The binder covers a largely helical surface of a phycobilisome protein from Cyanophyceae, where aliphatic and aromatic side chains lie among charged ones. All structures and binding outcomes here are computed, so experiments could tell a different story.

Target sequence (possibly a single domain): MYRGITMLTQFSKLSLDTDGRYATDTELQFIEDYLESVDVRISTYEKIKANEEAILQEVDAKMHELNKDNCLYKMDEHGQDICRRDRKQAIKYTSAAMVINDLDRLRDGLLIWLQTIVRAVGYERFVRTHYPIIQEVIKQYLTPEEAKFILPAFQLDCTILGA

Starting minibinder, 76 residues: MLTREELEKYSSGGGSYLAFLKFVIYFLDTTPQEEAKKVLKKFFRKIKEKIREGKFKFEDFSEVMEILYEAQQDVQ

Backbone model:
């Protein structure tokens, strides 16, 4: 499992640790590292947004081919419609969490809640197929540097939702 | 670009995990890309300096939003 340092977690820790003193340059280095990445992170977000429809269509087509004749999971038309809607929303929230480098808020604000729904409807196998496909498709629109920022976020989606 | 009214709307959410991500999406979708880069960098620089000086308490979400508004004004 990959774990990046999140901005908000680090802010909270540093705020407590530095009460009544100055923070050192070493303690602040993670902010400088993040600042160096802002341009690429926002460009990544904009590329995903600009290609949203193509990404959604390609993911849908790949999922259809992989689950031909319900060989991997069973999902009726209603379930497919819900998953198409949720796919769009998940990509958007995951992309936003990547921009601000805060995967903890993604996990705690969306993924833990969505995990209970996935378990309630029994779609764990769908999820375990779905999010690797999203990663494969999105990567095609990005440079390796951009993929470095977004793929760990989608891997968190897969790990949490498929658990 | 955030207005004062929008800032108050997102600040009143009590810092829920999802409310912050909704705000980030709104900001990125309503701010031109090059401006968003400048605003976000200014925002985190302001936070860095407050932490450096021992003056930042992240538990106050309204303060976070005020810092973002100031960063936006500084970029204008």
């Amino acid at each position: 499992m990959y774990r990046g340092i999140t901005m908000l977690t680090q802010f909270s820790k540093l705020s407590l640790d530095t009460d009544g003193r100055y923070a050192t340059d070493t303690e602040l280095q993670f902010i400088e590292d993040y600042l160096e990445s802002v341009d690429v992170r926002i460009s990544t977000y904009e590329k995903i947004k600009a290609n949203e429809e193509a990404i959604l269509q390609e993911v849908d087509a790949k999922m259809h081919e992989l689950n031909k004749d319900n060989c991997l999971y069973k999902m009726d038309e209603h379930g497919q419609d819900i998953c198409r809607r949720d796919r769009k929303q998940a990509i958007k929230y995951t992309s936003a969490a990547m921009v601000i480098n805060d995967l903890d808020r993604l996990r705690d604000g969306l993924l833990i809640w969505l995990q209970t729904i996935v378990r309630a409807v029994g779609y764990e196998r769908f999820v375990r197929t779905h999010y690797p496909i999203i990663q494969e498709v999105i990567k095609q629109y990005l440079t390796p540097e951009e993929a470095k920022f977004i793929l760990p976020a989608f891997q968190l989606d897969c790990t949490i939702l498929g658990a | 670009m955030l207005t004062r009214e929008e800032l108050e709307k997102y600040s009143s959410g009590g810092g829920s995990y999802l409310a912050f991500l909704k705000f980030v999406i709104y900001f990125l979708d309503t701010t031109p890309q090059e401006e968003a880069k400048k605003v976000l960098k200014k925002f985190f620089r302001k936070i860095k300096e407050k932490i450096r000086e021992g003056k930042f308490k992240f538990e106050d979400f309204s303060e976070v939003m005020e810092i973002l508004y100031e960063a936006q004004q500084d970029v204008q």

The binder makes contact mainly through helices 2 and 3. Each trial makes replacements in the binder and is compared with the reference, the best design up to that point.

## Trial 1

When p.Gly15Glu/p.Leu18Met/p.Arg45Lys is introduced into the starting design, predicted binding holds steady, and the reference stays. Met18 in helix 2 keeps leucine's contact with target Tyr93 and also reaches Gly109 and Leu110, without evident benefit. Lys45 rests against target Leu35 as arginine does, and Glu15, in a loop, finds no lasting partner.

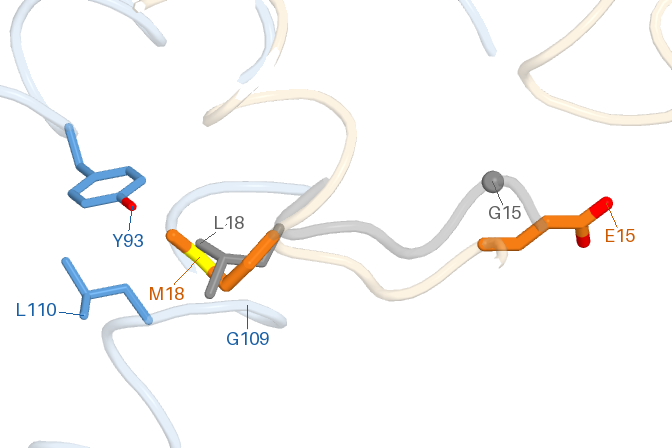
Close-up of p.Gly15Glu/p.Leu18Met with target Tyr93, Gly109 and Leu110, showing old side chains in gray, new ones in orange and target residues in blue. These views use one predicted model apiece and draw its polar contacts as dashes; only those that persist from model to model count as bonds in the text.

## Trial 2

Carrying p.Leu2Ile/p.Lys37Arg/p.Ile51Leu, the binder is predicted to bind better and becomes the reference. In helix 3, Arg37 forms a salt bridge with target Asp39, which lysine only rests against. Leu51 keeps isoleucine's hydrophobic contacts with target Phe11, Leu14 and Leu28 and adds Ser15. Either change could explain the gain, while position 2 stays off the interface.

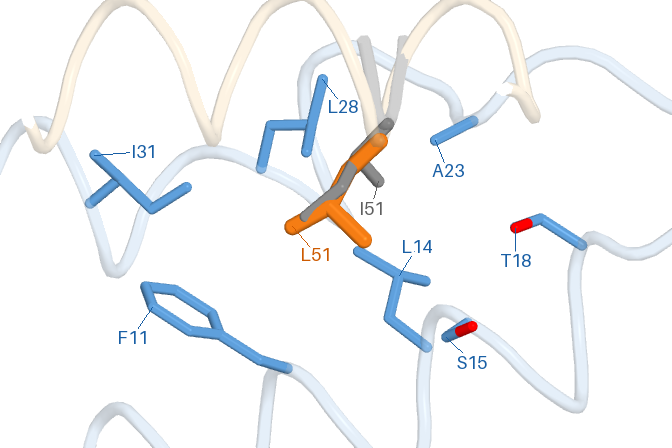
p.Ile51Leu with target Phe11, Leu14, Ser15 and Leu28.

## Trial 3

In the computed comparison, p.Leu28Lys/p.Phe44Tyr/p.Lys48Glu greatly weakens binding and is dropped. In helix 2, Lys28 gains a salt bridge to target Glu46 but loses leucine's hydrophobic contact with Val99. In helix 3, Glu48 turns a salt bridge with target Glu32 into a meeting of like charges. These costs probably outweigh a new hydrogen bond from Tyr44 to the backbone of target Ile100.

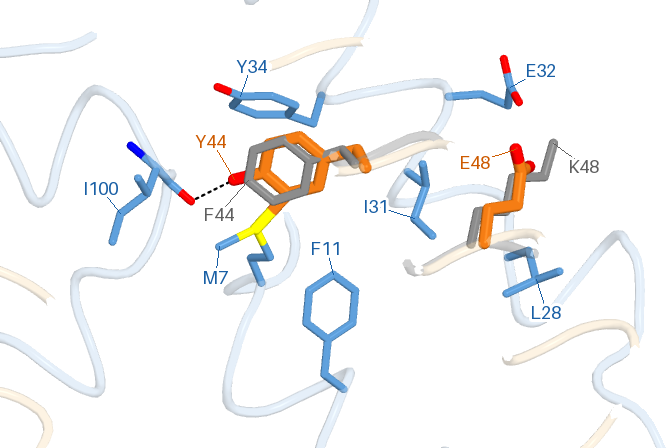
p.Phe44Tyr/p.Lys48Glu with target Phe11, Glu32, Tyr34 and Ile100.

## Trial 4

For predicted binding, p.Leu21Ile/p.Ile47Val/p.Gln76Leu is neutral and is not kept. Ile21 in helix 2 meets the same target residues as leucine: Tyr93, Ala96 and Ala97. The smaller Val47 still reaches target Phe11, and position 76 remains outside the interface. Both contact sites seem to tolerate these aliphatic exchanges.

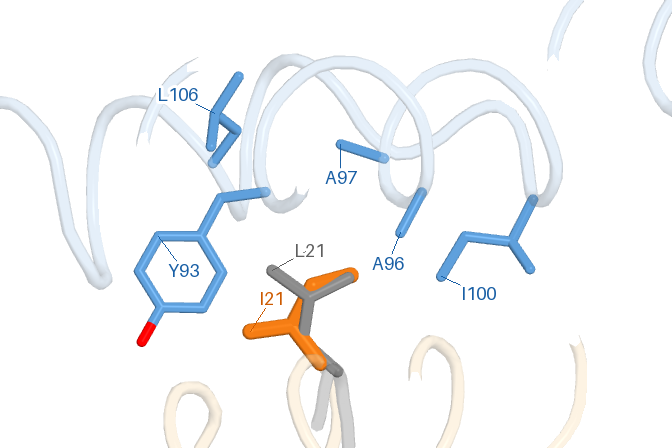
p.Leu21Ile with target Tyr93, Ala96 and Ala97.

## Trial 5

With p.Gln33Glu/p.Phe44Tyr/p.Phe58Leu, the binder is expected to hold the target more tightly, and all three replacements enter the reference. Tyr44 keeps the ring against target Met7, Phe11 and Tyr34, while its hydroxyl bonds to the backbone of Ile100. That is a plausible source of the gain, though it is not isolated. The other contacts offer little explanation: Glu33 brings a like charge near target Glu46, and Leu58, in a loop, keeps target Leu8 but loses Ser12 and Ser15.

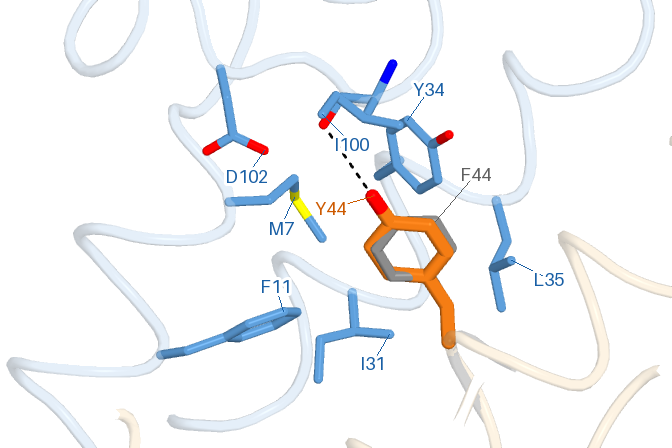
p.Phe44Tyr with target Met7, Phe11, Tyr34 and Ile100.

## Trial 6

When p.Tyr17Ile/p.Lys41Val/p.Phe56Leu is introduced, predicted binding declines, so the reference stands. Ile17 in helix 2 trades the ring's contacts with target Leu8 and Leu106 for Asp108 and Gly109. Val41 loses the salt bridge to target Asp39 and only grazes Leu35 and Val38. Leu56, in a loop, no longer reaches target Phe11. Any of these losses could contribute.

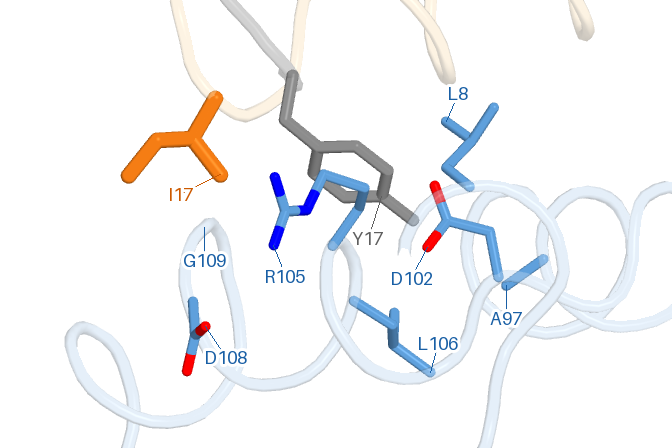
p.Tyr17Ile with target Leu8, Arg105, Leu106, Asp108 and Gly109.

## Trial 7

Carrying p.Ile25Val/p.Asp29Pro/p.Glu33Arg, the binder is modelled to bind far worse and is set aside. Pro29 loses aspartate's hydrogen bond to target Tyr45 and salt bridge to Lys92, and proline may also strain the end of helix 2. The shorter Val25 loses target Ala96. Arg33 removes the like-charge pairing with target Glu46, but forms no salt bridge in return.

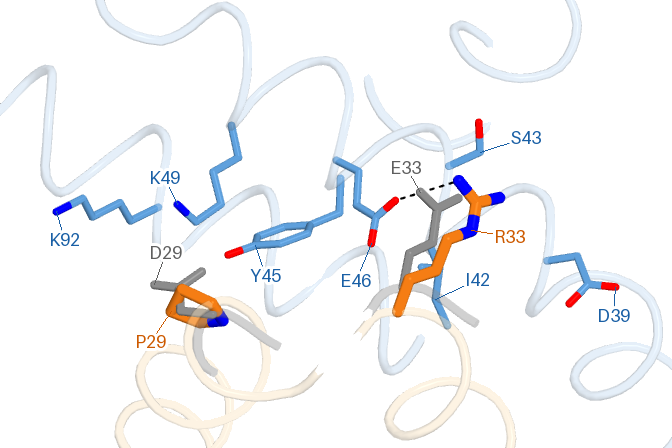
p.Asp29Pro/p.Glu33Arg with target Tyr45, Glu46, Lys49 and Lys92.

## Trial 8

The combination p.Ile25Leu/p.Arg37Thr/p.Tyr44Met is predicted to weaken binding and is not retained. Leu25 adds target Tyr45 to its contacts, and Met44 spreads onto Ile31 and Leu35. However, methionine has no hydroxyl for the backbone of target Ile100, and the short, neutral Thr37 loses both the salt bridge and the backbone hydrogen bond to Asp39. The added packing apparently does not compensate.

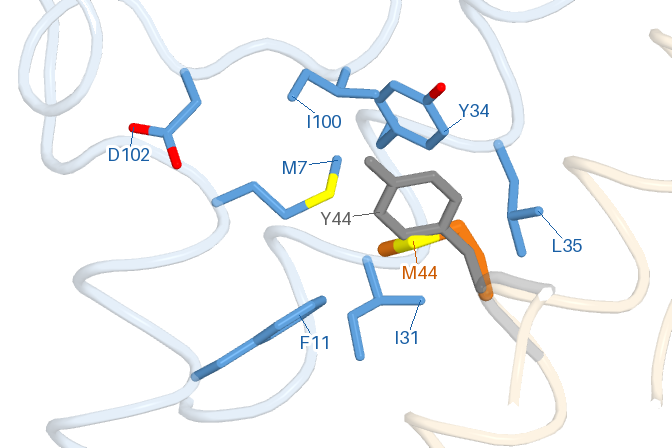
p.Tyr44Met with target Phe11, Ile31, Tyr34, Leu35 and Ile100.

## Trial 9

For modelled binding, p.Ile25Met/p.Asp29Trp/p.Glu53Trp is neutral, leaving the reference unchanged. Trp29 gives up the salt bridge to target Lys92 but lies against Lys49, Glu52 and Lys92, with backbone hydrogen bonding to Tyr45 and Lys49. This broad contact may substitute for the charge pair. Met25 loses target Ala96, and Trp53 touches Tyr22 just as glutamate does.

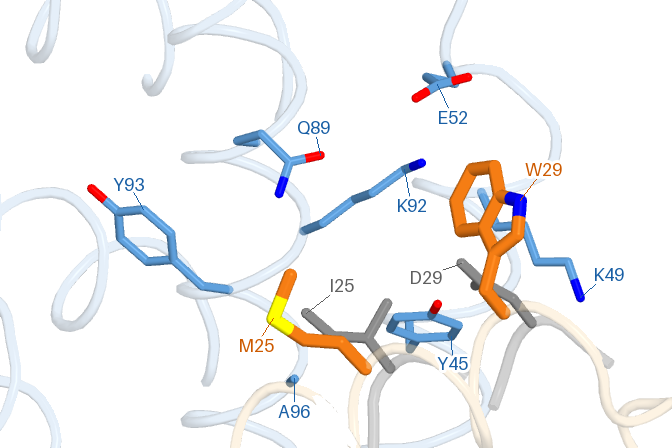
p.Ile25Met/p.Asp29Trp with target Tyr45, Lys49, Glu52, Lys92 and Tyr93.

## Trial 10

With p.Arg37Lys/p.Leu40Met/p.Tyr44Phe, the binder is expected to bind much like the reference, which stays. Lys37 exchanges its bonds to target Asp39 for a hydrogen bond to Ser43, and Met40 adds Val38 to its contact with Ile42. Phe44 keeps the aromatic packing but only touches target Ile100. Neither Arg37 nor the Tyr44 hydroxyl therefore looks indispensable, although the new contacts may mask their loss.

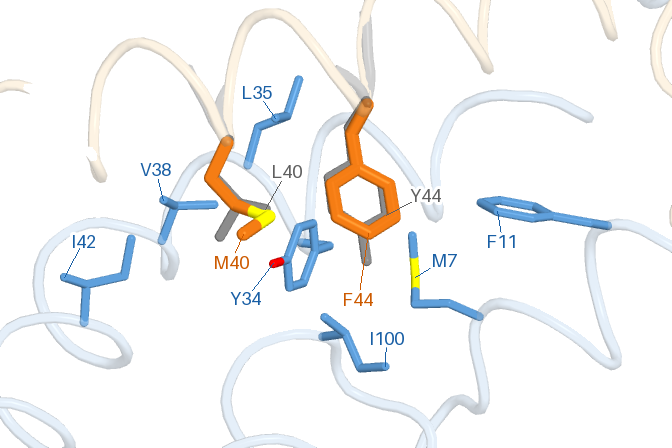
p.Leu40Met/p.Tyr44Phe with target Phe11, Tyr34, Val38, Ile42 and Ile100.

## Trial 11

When p.Arg45Lys/p.Phe56Met/p.Lys57Glu is introduced, computed binding declines, and the variant is dropped. Lys45 keeps target Leu35, as in trial 1, and position 57 only brushes Ser15 with either charge. The likelier cause is Met56, which preserves the backbone hydrogen bond to target Ser15 but loses the ring's contact with Phe11. Binder Leu58 also slips off target Leu8.

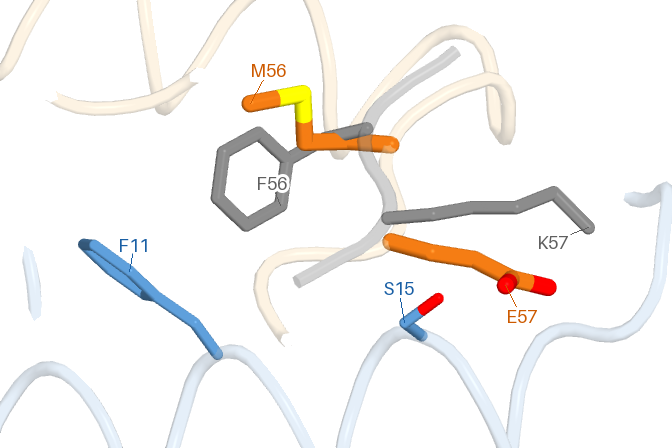
p.Phe56Met/p.Lys57Glu with target Phe11 and Ser15.

## Trial 12

Carrying p.Arg37Phe/p.Tyr44Arg/p.Lys48Asp, the binder is predicted to bind far worse and is discarded. It cannot be placed reliably on the target, so its contacts are unknown. Judging from the reference, the replacements remove the positive partners of target Asp39 and Glu32 and put a charge into the hydrophobic site formed by Met7, Phe11 and Tyr34.

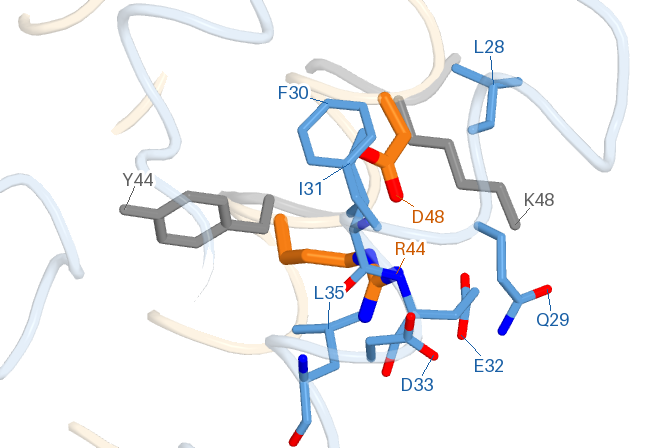
p.Tyr44Arg/p.Lys48Asp laid onto the reference pose, with target Leu28, Ile31, Glu32 and Leu35.

## Trial 13

In the calculations, p.Leu28Glu/p.Glu33Asp/p.Lys48Arg sharply weakens binding and is not kept. Arg48 preserves lysine's contacts, including the salt bridge to target Glu32. Asp33 remains near the like charge of target Glu46 and loses Ile42. Glu28 is the main suspect: like lysine in trial 3, it loses target Val99 and brings charge to a spot that leucine fills with hydrocarbon.

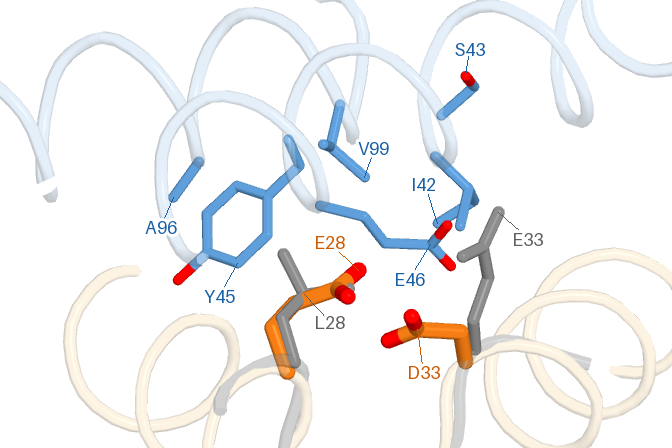
p.Leu28Glu/p.Glu33Asp with target Ile42, Tyr45, Glu46 and Val99.

## Trial 14

For predicted binding, p.Ile25Arg/p.Phe56Ser/p.Leu58Ile is detrimental, and the reference remains. Arg25 gains a hydrogen bond to target Gln89 but leaves Ala96. The small Ser56 loses target Phe11 and its bond to Ser15, while Ile58 shifts from Leu8 to Phe11 and Ser12. Binder Tyr44 also loses target Phe11 and Ile100, suggesting a wider disturbance of this hydrophobic cluster.

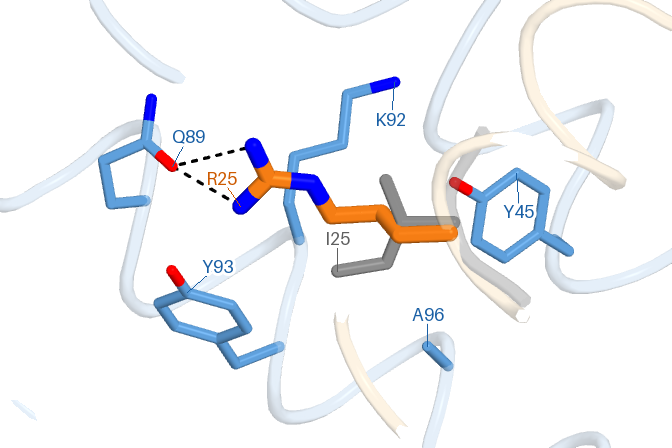
p.Ile25Arg with target Gln89, Lys92, Tyr93 and Ala96.

## Trial 15

With p.Phe20Met/p.Asp29Asn/p.Leu58Phe, the binder is expected to hold the target more loosely and is set aside. Met20 in helix 2 keeps target Ile100 but loses Leu8. Asn29 still bonds to target Tyr45 but forfeits the Lys92 salt bridge, without the extra packing that tryptophan supplies. Phe58 regains target Ser12, yet also reverses one of the replacements from trial 5, so the cause is uncertain.

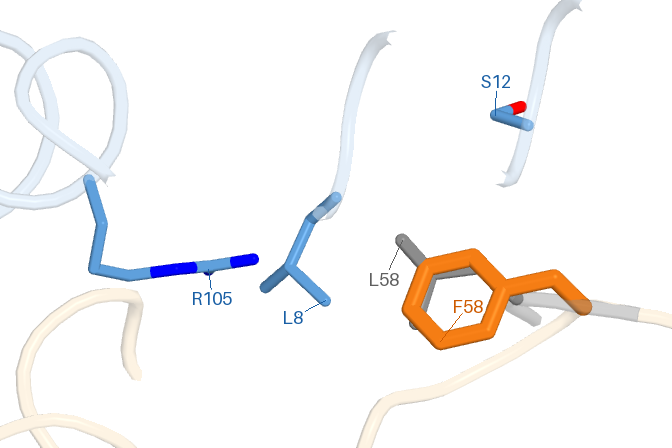
p.Leu58Phe with target Leu8, Ser12 and Arg105.

## Trial 16

When p.Leu28Asn/p.Thr31Asp/p.Phe61Leu is introduced, predicted binding falls steeply, and the variant is dropped. No dependable bound arrangement emerges, so explanations rest on the reference. Asn28 puts a polar group where leucine meets target Tyr45 and Val99. Asp31 adds a loop acid near target Glu46, and Leu61 removes a helix 4 ring that touches target Leu8.

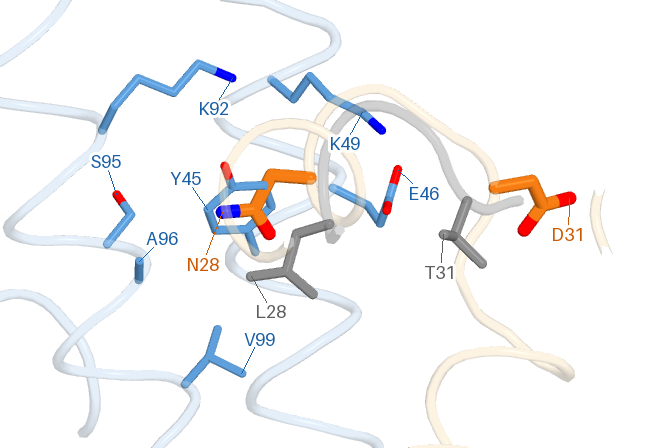
p.Leu28Asn/p.Thr31Asp laid onto the reference pose, with target Tyr45, Glu46, Lys49 and Val99.

## Trial 17

Carrying p.Ile25Leu/p.Leu40Phe/p.Leu58Thr, the binder is modelled to bind worse, and the reference stands. Leu25 again adds target Tyr45, and the larger Phe40 reaches Val99 as well as Ile42. The more polar Thr58 moves from target Leu8 to Phe11, and binder Tyr17 also leaves Leu8. Uncovering that leucine may matter, though Leu25 appears in a weaker variant in trial 8 too.

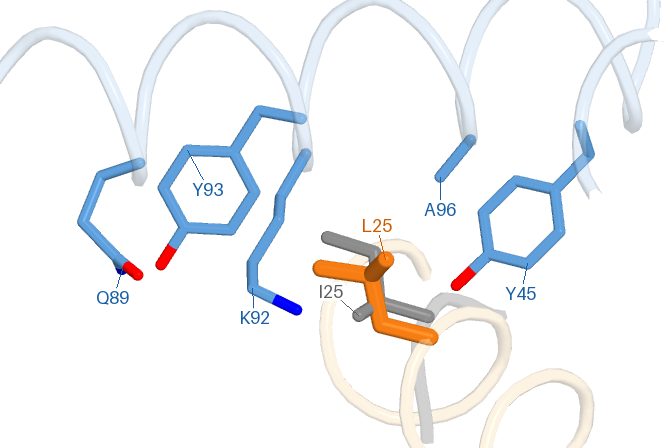
p.Ile25Leu with target Tyr45, Lys92, Tyr93 and Ala96.

## Overall best design

The best design comes from trial 5 and carries p.Leu2Ile/p.Gln33Glu/p.Lys37Arg/p.Phe44Tyr/p.Ile51Leu/p.Phe58Leu. It is predicted to bind far better than the starting design, with a confidently modelled interface.

Final sequence: MITREELEKYSSGGGSYLAFLKFVIYFLDTTPEEEARKVLKKFYRKIKEKLREGKFKLEDFSEVMEILYEAQQDVQ

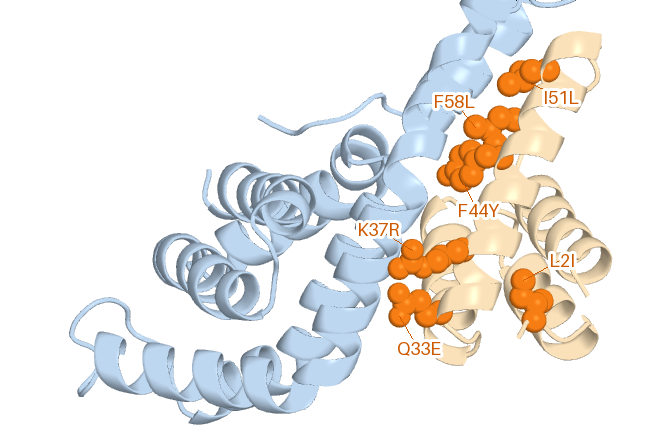
The final complex, with the target in pale blue, the binder in pale orange and side chains that differ from the start as orange spheres.

## What the target wants

Because replacements come in groups, preferences at single positions are inferences.

The predictions favor a hydrophobic core with aromatic rings at binder positions 44 and 56, both against target Phe11. Tyrosine or phenylalanine serves at 44, whereas all three variants lacking Phe56 fare worse. Binder Ile47 and Leu51 complete this cluster, and Tyr17, Phe20, Leu58 and Phe61 cover target Leu8. Along helix 2, aliphatic residues at 21 and 25 suit target Tyr93 and Ala96, and Leu28 suits Tyr45 and Val99.

Around that core, the predictions favor complementary charge: binder Arg37 and Lys41 near target Asp39, Lys48 by Glu32, and Asp29 by Lys92. Lysine at 37 and tryptophan at 29 also appear tolerated.

They disfavor polar or charged residues at binder position 28, acids at 48, arginine at 44 and proline at 29, all of which occur only in variants with much weaker predicted binding.